A nanobody against a bacterial DUF1902 protein

The target was a bacterial DUF1902 domain-containing protein, and the binder was a nanobody of 113 residues. Every structure and binding effect described here was computed, not measured.

Target sequence: MPNKVEFHIEALWDEQAHVWVATSEDVPGLATEADTQEALMEKLNMMVPELLVLNGVRIGKKTQIEVLSKRKALLPIAP

Starting design: EVQLVESGGGVVQPGGSLRLSCVASRIIVSDVIMAWYRQTPGNQRDWLATIFRSGRTLYADSVKGRFTVSRDNAKNTVYLQMNSLRPEDTALYYCRDLDSGYWGQGTLVTVSS

Modelled complex:
């Protein structure tokens, strides 16, 4: 049986702050923000391994994250 | 270098309250994401609360409703208000700048009769 190798992260667009906010129930203590999904992924790649070690979770070479991103936007209305 | 100095720890009776302070240097607390952790001997550090740049807050289930994170931008300080303290809250409490990864030195909270 394979060990848990996938950790789920939620990214929500914060309309007021104009950033993606990432949190996770799989990674307690994960909280970060970034202007773009690319920048968010870079931060997650650095932060998640450290948090998993702090949480006592063993990680291996096949450990991965899955980021589910959600953003609501109002459709523009012609003047 | 980022420097974070926690204070406000001490001995308190069960049911009591304490407010911890985290004074920051070389960063502006409203420009970064700040968090509180705690650690008991022989255990890993447990995340407790986070305050985002916007002022939005997030809490671990174990402290939700009892602990409140806040900040005072004029004093460049983040607070952890701890109410309804229990013996199991006895720990070394740390603040952390999540953007840089730097930790404070910790402040000890002891909850005992």
């Amino acid at each position: 049986m394979p060990n848990k190798v996938e950790f789920h992260i939620e990214a929500l667009w914060d309309e007021q702050a104009h950033v993606w906010v990432a949190t996770s129930e799989d990674v307690p203590g994960l909280a970060t923000e970034a202007d773009t999904q690319e920048a968010l992924m870079e931060k997650l790649n650095m932060m998640v391994p450290e948090l998993l070690v702090l949480n006592g979770v063993r990680i291996g070479k096949k450990t991965q994250i899955e980021v589910l991103s959600k953003r609501k936007a109002l459709l523009p209305i012609a003047p | 270098e980022v420097q974070l100095v926690e204070s406000g720890g001490g001995v308190v009776q069960p049911g009591g309250s304490l407010r911890l302070s985290c004074v920051a240097s070389r960063i502006i607390v409203s420009d970064v994401i700040m968090a509180w952790y705690r650690q008991t001997p022989g255990n890993q550090r447990d995340w407790l609360a986070t305050i985002f740049r916007s002022g939005r807050t997030l809490y671990a289930d174990s402290v939700k409703g009892r602990f409140t994170v806040s900040r005072d931008n004029a004093k460049n300080t983040v607070y952890l208000q701890m109410n309804s303290l229990r013996p199991e809250d006895t720990a070394l409490y740390y603040c952390r700048d999540l953007d840089s990864g730097y930790w404070g030195q910790g402040t000890l909270v002891t909850v005992s009769s």

Residues are numbered sequentially along each chain, not by an antibody scheme. The starting nanobody lay against the target's strands and neighbouring loops, mainly through CDR2, its second binding loop. There, Phe52 rested on target Val21 and Ala31, Thr50 on target Ala31, and Leu58 on target Thr23. Binder Arg53 formed a salt bridge with target Glu33 but also sat near the like-charged target Lys43. From CDR1, Ile33 leaned on target Thr32 and Glu33. Framework residues Trp47 and Gln44 met target Gly29 and Leu54 respectively, and Arg96 of CDR3 paired with Glu50 on a target helix. This was the first working design.

1. Changing binder Arg56 to Ile, in CDR2, weakened the modelled interaction. The arginine had only grazed target Val21, but with isoleucine the nanobody could not be placed reliably. A long, charged side chain may have suited this spot near target Asp14 better than a short, greasy one. Arg56 stayed.

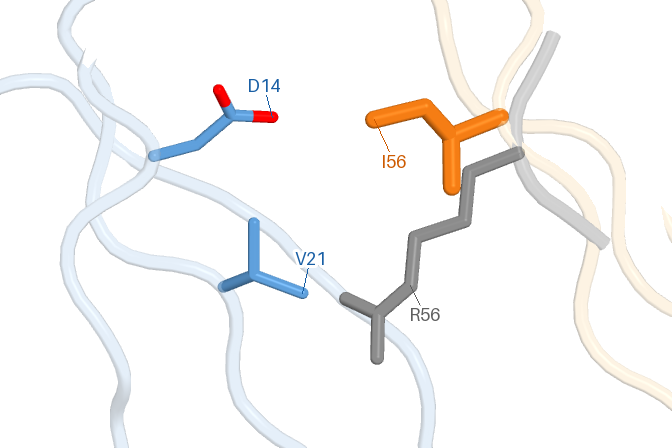
Binder Arg56 to Ile beside target Asp14 and Val21, with the old side chain gray, the new one orange and target residues blue. Here and below, any dashes link polar atoms that lie close in one sampled model; the text follows the consensus of the predictions, so the two can differ.

2. A variant combining Ile33 to Leu in CDR1 with Leu58 to Pro in CDR2 was predicted to bind more weakly. The original residues had covered target Thr32, Glu33 and Thr23, and no dependable arrangement emerged for their replacements. Proline can distort a backbone and leucine branches differently from isoleucine, so either could have been responsible. Neither was kept.

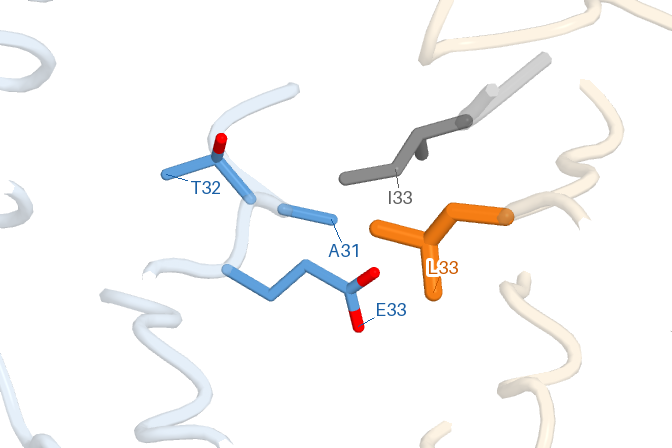
Binder Ile33 to Leu, with target Ala31, Thr32 and Glu33.

3. With Val32 to Glu in CDR1 and Leu98 to Thr in CDR3, the modelled interaction got stronger. Binder position 32 had no lasting target contact in either form. Leu98 had brushed target Ala31, while the smaller, more polar threonine brushed both Ala31 and Met47. Binder Phe52 also gained contact with target Thr32, perhaps through a small shift in seating. Both changes entered the working design.

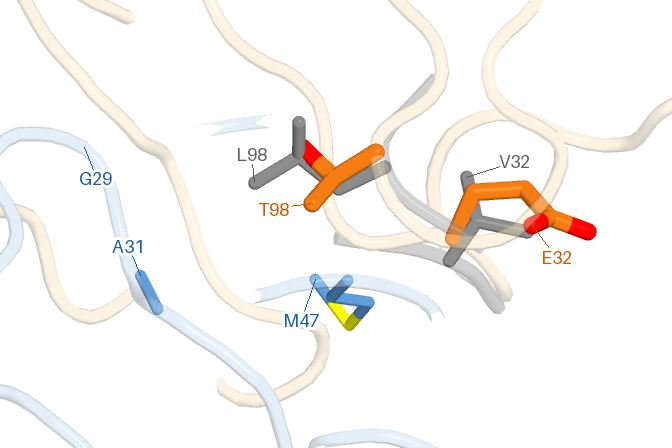
Binder Leu98 to Thr and Val32 to Glu, with target Gly29, Ala31 and Met47.

4. Phe52 to Ser in CDR2, together with Gly101 to Arg in CDR3, made predicted binding far weaker. The phenyl ring had spanned target Val21, Ala31, Thr32 and Glu33, whereas the glycine had no steady partner. The variant gave no trustworthy complex and was dropped. Lost nonpolar packing is a plausible cause, though the new arginine may also have contributed.

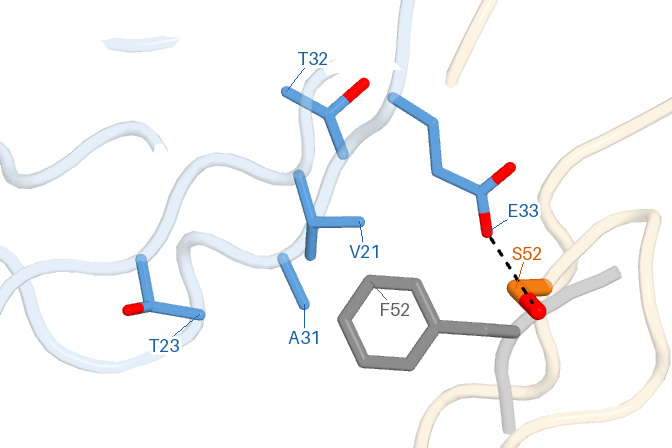
Binder Phe52 to Ser, with target Val21, Thr23, Ala31, Thr32 and Glu33.

5. Thr50 to Val in CDR2 left predicted binding about the same. Both side chains sat against target Ala31. They are nearly identical in shape, which suggests that threonine's hydroxyl mattered little here. The working design retained Thr50.

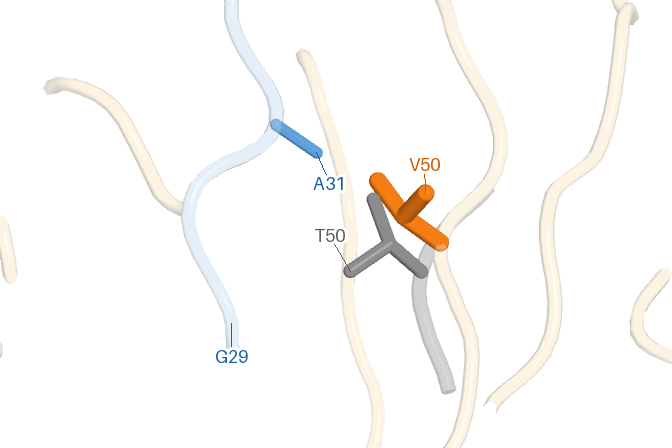
Binder Thr50 to Val, near target Gly29 and Ala31.

6. Changing Asp31 to Tyr in CDR1 made no real difference to the modelled interaction. Neither residue held a contact with the target, probably explaining why a charge could be traded for a bulky ring. The change was set aside.

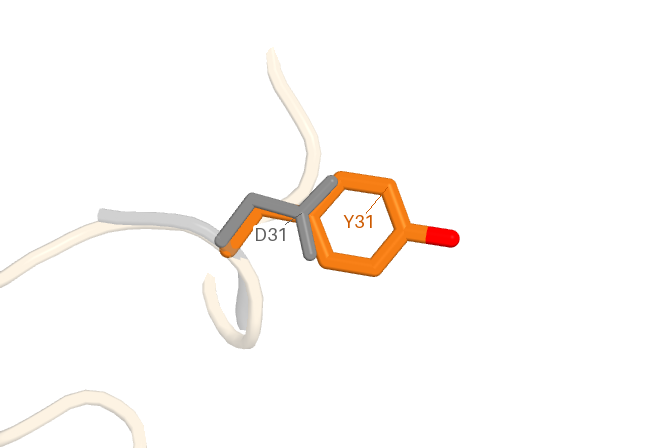
Binder Asp31 to Tyr, with no target residue close enough to draw.

7. The variant with Thr57 to Gln in CDR2 was predicted to bind about as tightly as the working design. Neither side chain engaged the target steadily. Neighbouring Arg56 lost a salt bridge to target Asp14 at no evident cost, so that pairing seemed dispensable. Thr57 remained.

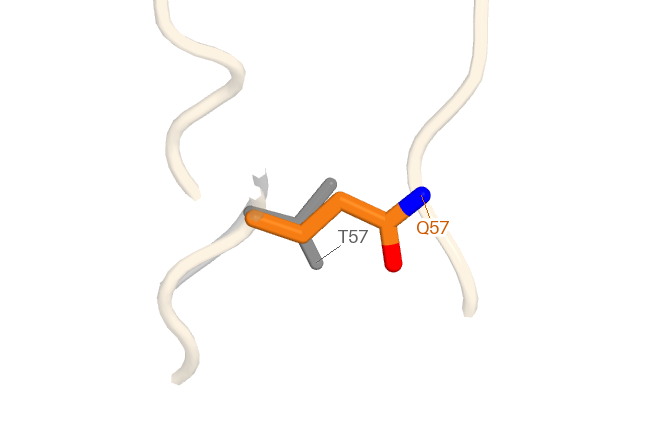
Binder Thr57 to Gln, with no target residue within drawing range.

8. Pairing Ile33 to Val in CDR1 with Phe52 to Lys in CDR2 greatly weakened the modelled interaction. The old pair had covered target Val21 and Ala31 through Glu33, and the new pair yielded no convincing placement. Lysine may have put a charge on a largely nonpolar patch while valine shortened the reach of position 33, but their effects could not be separated. Both were discarded.

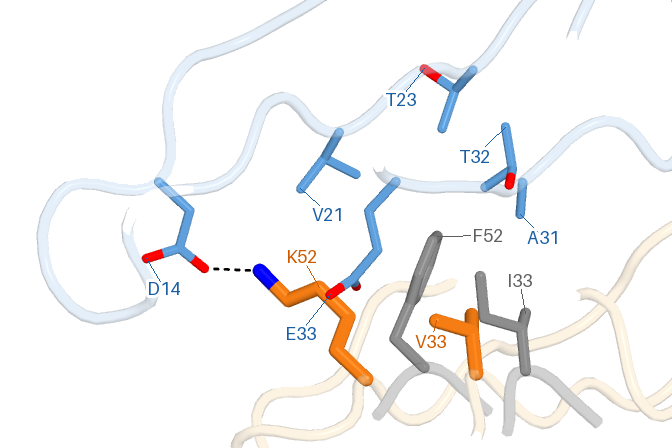
Binder Phe52 to Lys and Ile33 to Val, with target Asp14, Val21, Thr23 and Ala31 through Glu33.

9. With Phe52 to Leu alone, the nanobody was predicted to bind more tightly. Leucine kept this CDR2 position against target Val21 and Thr32 but gave up Ala31 and Glu33. Binder Leu58 now reached target Ala31, while binder Ile33 lost touch with target Glu33. A smaller side chain that was still hydrophobic may have let the loop settle more comfortably. Leu52 was carried forward.

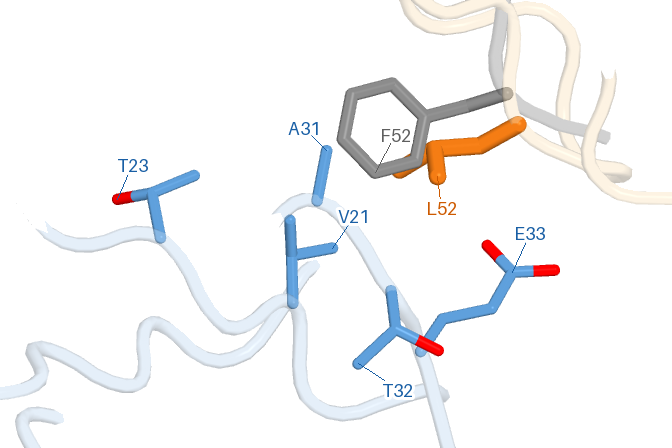
Binder Phe52 to Leu, among target Val21, Thr23, Ala31, Thr32 and Glu33.

10. Reverting Glu32 to Val in CDR1 left the modelled interaction essentially unchanged. Neither residue had a steady target partner, although binder Asp99 lost a salt bridge with target Lys43. This hinted that Thr98 accounted for the gain in variant 3, albeit in a design that now had Leu52. Glu32 stayed.

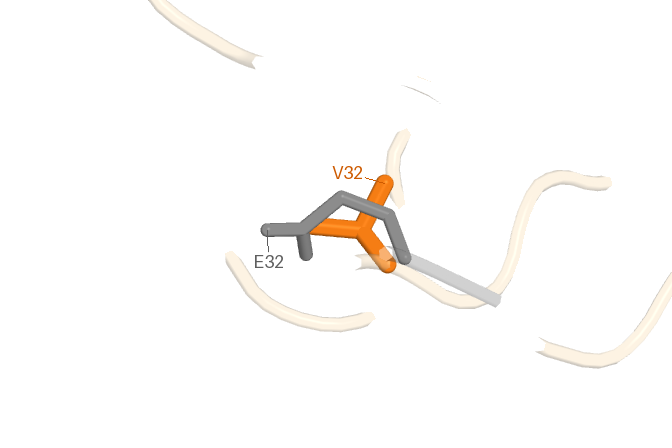
Binder Glu32 to Val, with no target residue near enough to show.

11. Thr50 to Leu in CDR2 was predicted to make binding much weaker. Leucine still touched target Ala31, but binder Leu52 came off target Thr32, Arg56 left target Val21, and Arg53 lost its backbone hydrogen bond to target Glu33. New contacts from binder Ile33 to target Glu33 and binder Asp99 to target Thr32 did not compensate. Since valine had been tolerated, leucine's extra bulk probably displaced the loop. Thr50 was retained.

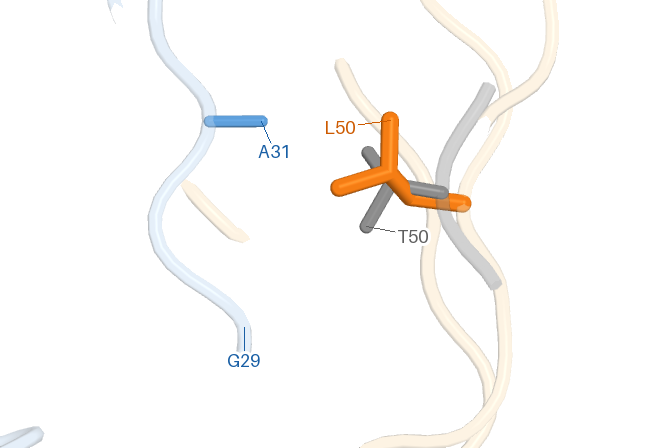
Binder Thr50 to Leu, beside target Gly29 and Ala31.

12. After changing Arg96 to Leu in CDR3, predicted binding held roughly level. By now the arginine only skimmed Glu50, Leu51 and Leu54 on the target helix, and leucine made no persistent contact. Those glancing touches apparently added little. The change was not adopted.

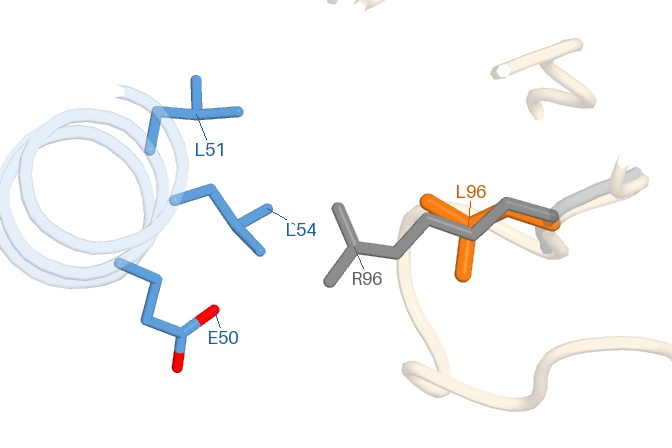
Binder Arg96 to Leu, with target Glu50, Leu51 and Leu54.

13. Ile33 to Tyr in CDR1 sharply weakened the modelled interaction. Tyrosine kept the contact with target Thr32, added Glu33, and hydrogen-bonded to the Glu33 backbone and target Lys43. However, binder Leu52 lost its packing against target Thr32, as did Arg53 against target Glu33, and the salt bridge from binder Asp99 to Lys43 broke. The large ring seemed to win its contacts at its neighbours' expense, and Ile33 stayed.

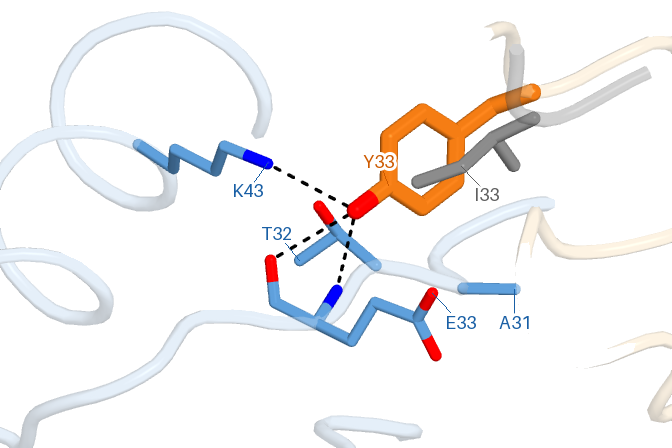
Binder Ile33 to Tyr, with target Ala31, Thr32, Glu33 and Lys43.

14. Two CDR2 changes, Arg53 to Lys and Leu58 to Ile, gave a variant predicted to bind more tightly. Lysine preserved the packing and backbone hydrogen bond with target Glu33, while both the salt bridge and the close approach to target Lys43 disappeared. Isoleucine met target Thr23 and Ala31, as leucine had. Reduced repulsion or a snugger fit at position 58 could explain the gain, but neither change was tested alone. Both joined the working design.

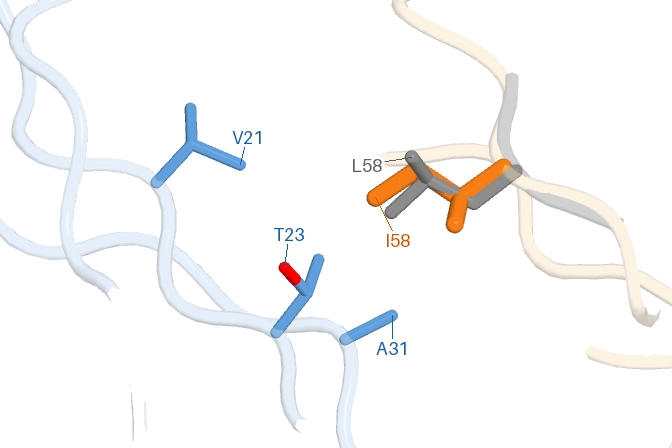
Binder Leu58 to Ile, with target Val21, Thr23 and Ala31.

15. When Leu52 to His in CDR2 accompanied Arg96 to Met in CDR3, the modelled interaction became far weaker. Leu52 had been lying against target Val21, Thr32 and Glu33, with Arg96 just reaching the target helix. The variant found no reliable position. The earlier tolerance at 96 makes the polar histidine the likelier cause, though this was not isolated. Neither change was kept.

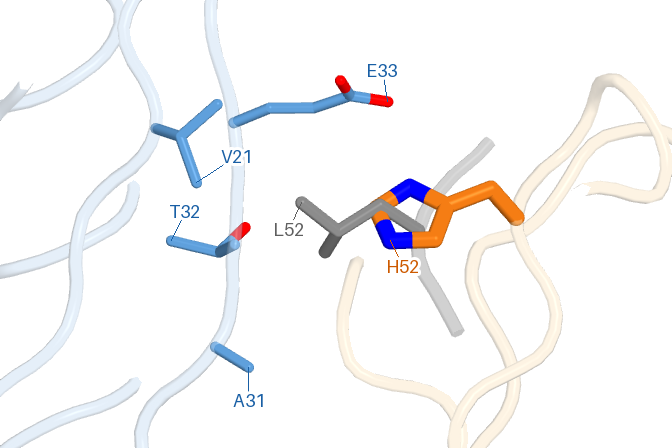
Binder Leu52 to His, with target Val21, Ala31, Thr32 and Glu33.

16. Leu52 to Trp in CDR2 produced a nanobody predicted to bind much more weakly. Tryptophan stayed on target Val21 but exchanged Thr32 and Glu33 for Thr23 and Ala31. Binder Ile58 lost target Thr23, and Arg56 lost target Val21, although Ile33 gained target Ala31. Binder Lys53 traded its backbone hydrogen bond with target Glu33 for a salt bridge. As in variant 11, excess bulk probably pushed CDR2 out of place. Leu52 remained.

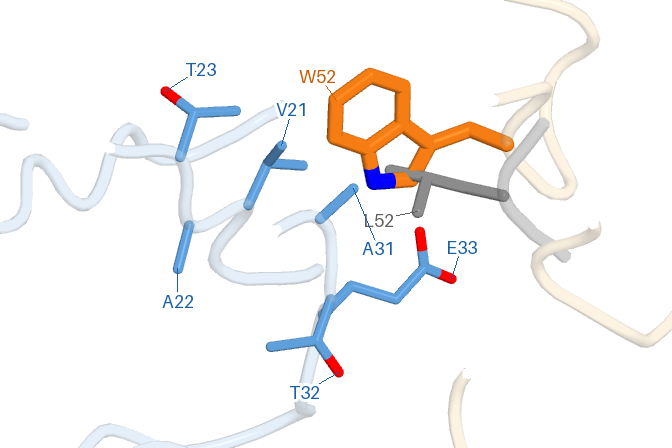
Binder Leu52 to Trp, with target Val21 through Thr23 and Ala31 through Glu33.

The best design overall was variant 14, predicted to bind far more tightly than the start and with a confidently modelled interface. It carried Val32 to Glu, Phe52 to Leu, Arg53 to Lys, Leu58 to Ile and Leu98 to Thr.

Final design: EVQLVESGGGVVQPGGSLRLSCVASRIIVSDEIMAWYRQTPGNQRDWLATILKSGRTIYADSVKGRFTVSRDNAKNTVYLQMNSLRPEDTALYYCRDTDSGYWGQGTLVTVSS

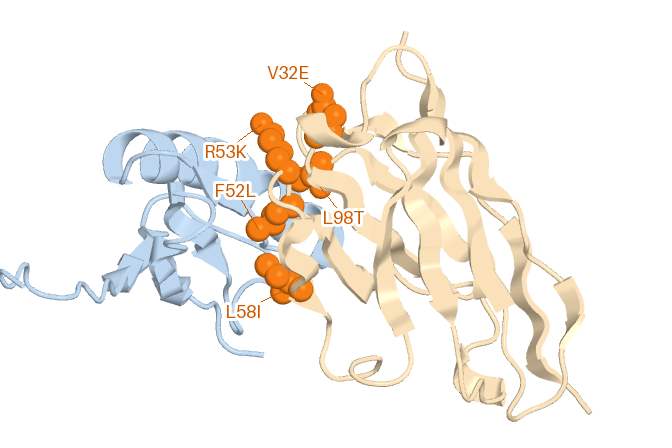
The whole final complex, with the target pale blue, the binder pale orange and side chains that differ from the start as orange spheres.

For this target, the predictions favored a close-fitting CDR2 laid over target Val21, Thr23 and Ala31 through Glu33. On the binder, that meant a medium hydrophobic residue at 52, with leucine ahead of phenylalanine, and a small branched one at 50, either threonine or valine. Lys53, hydrogen-bonded through the backbone to target Glu33, was favored together with Ile58. Arg56, reaching target Asp14 and Val21, was preferred to isoleucine. Binder Ile33, Trp47 and Trp103 completed the interface on target Thr32, Gly29 and Leu54 respectively, and the small Thr98 probably helped at its edge.

The single changes at binder positions 31, 32, 57 and 96 mattered little. The predictions argued against extra bulk at 33, 50 and 52, even when it brought new hydrogen bonds or salt bridges. They also disfavored polar or charged residues at 52, though that evidence came only from paired changes.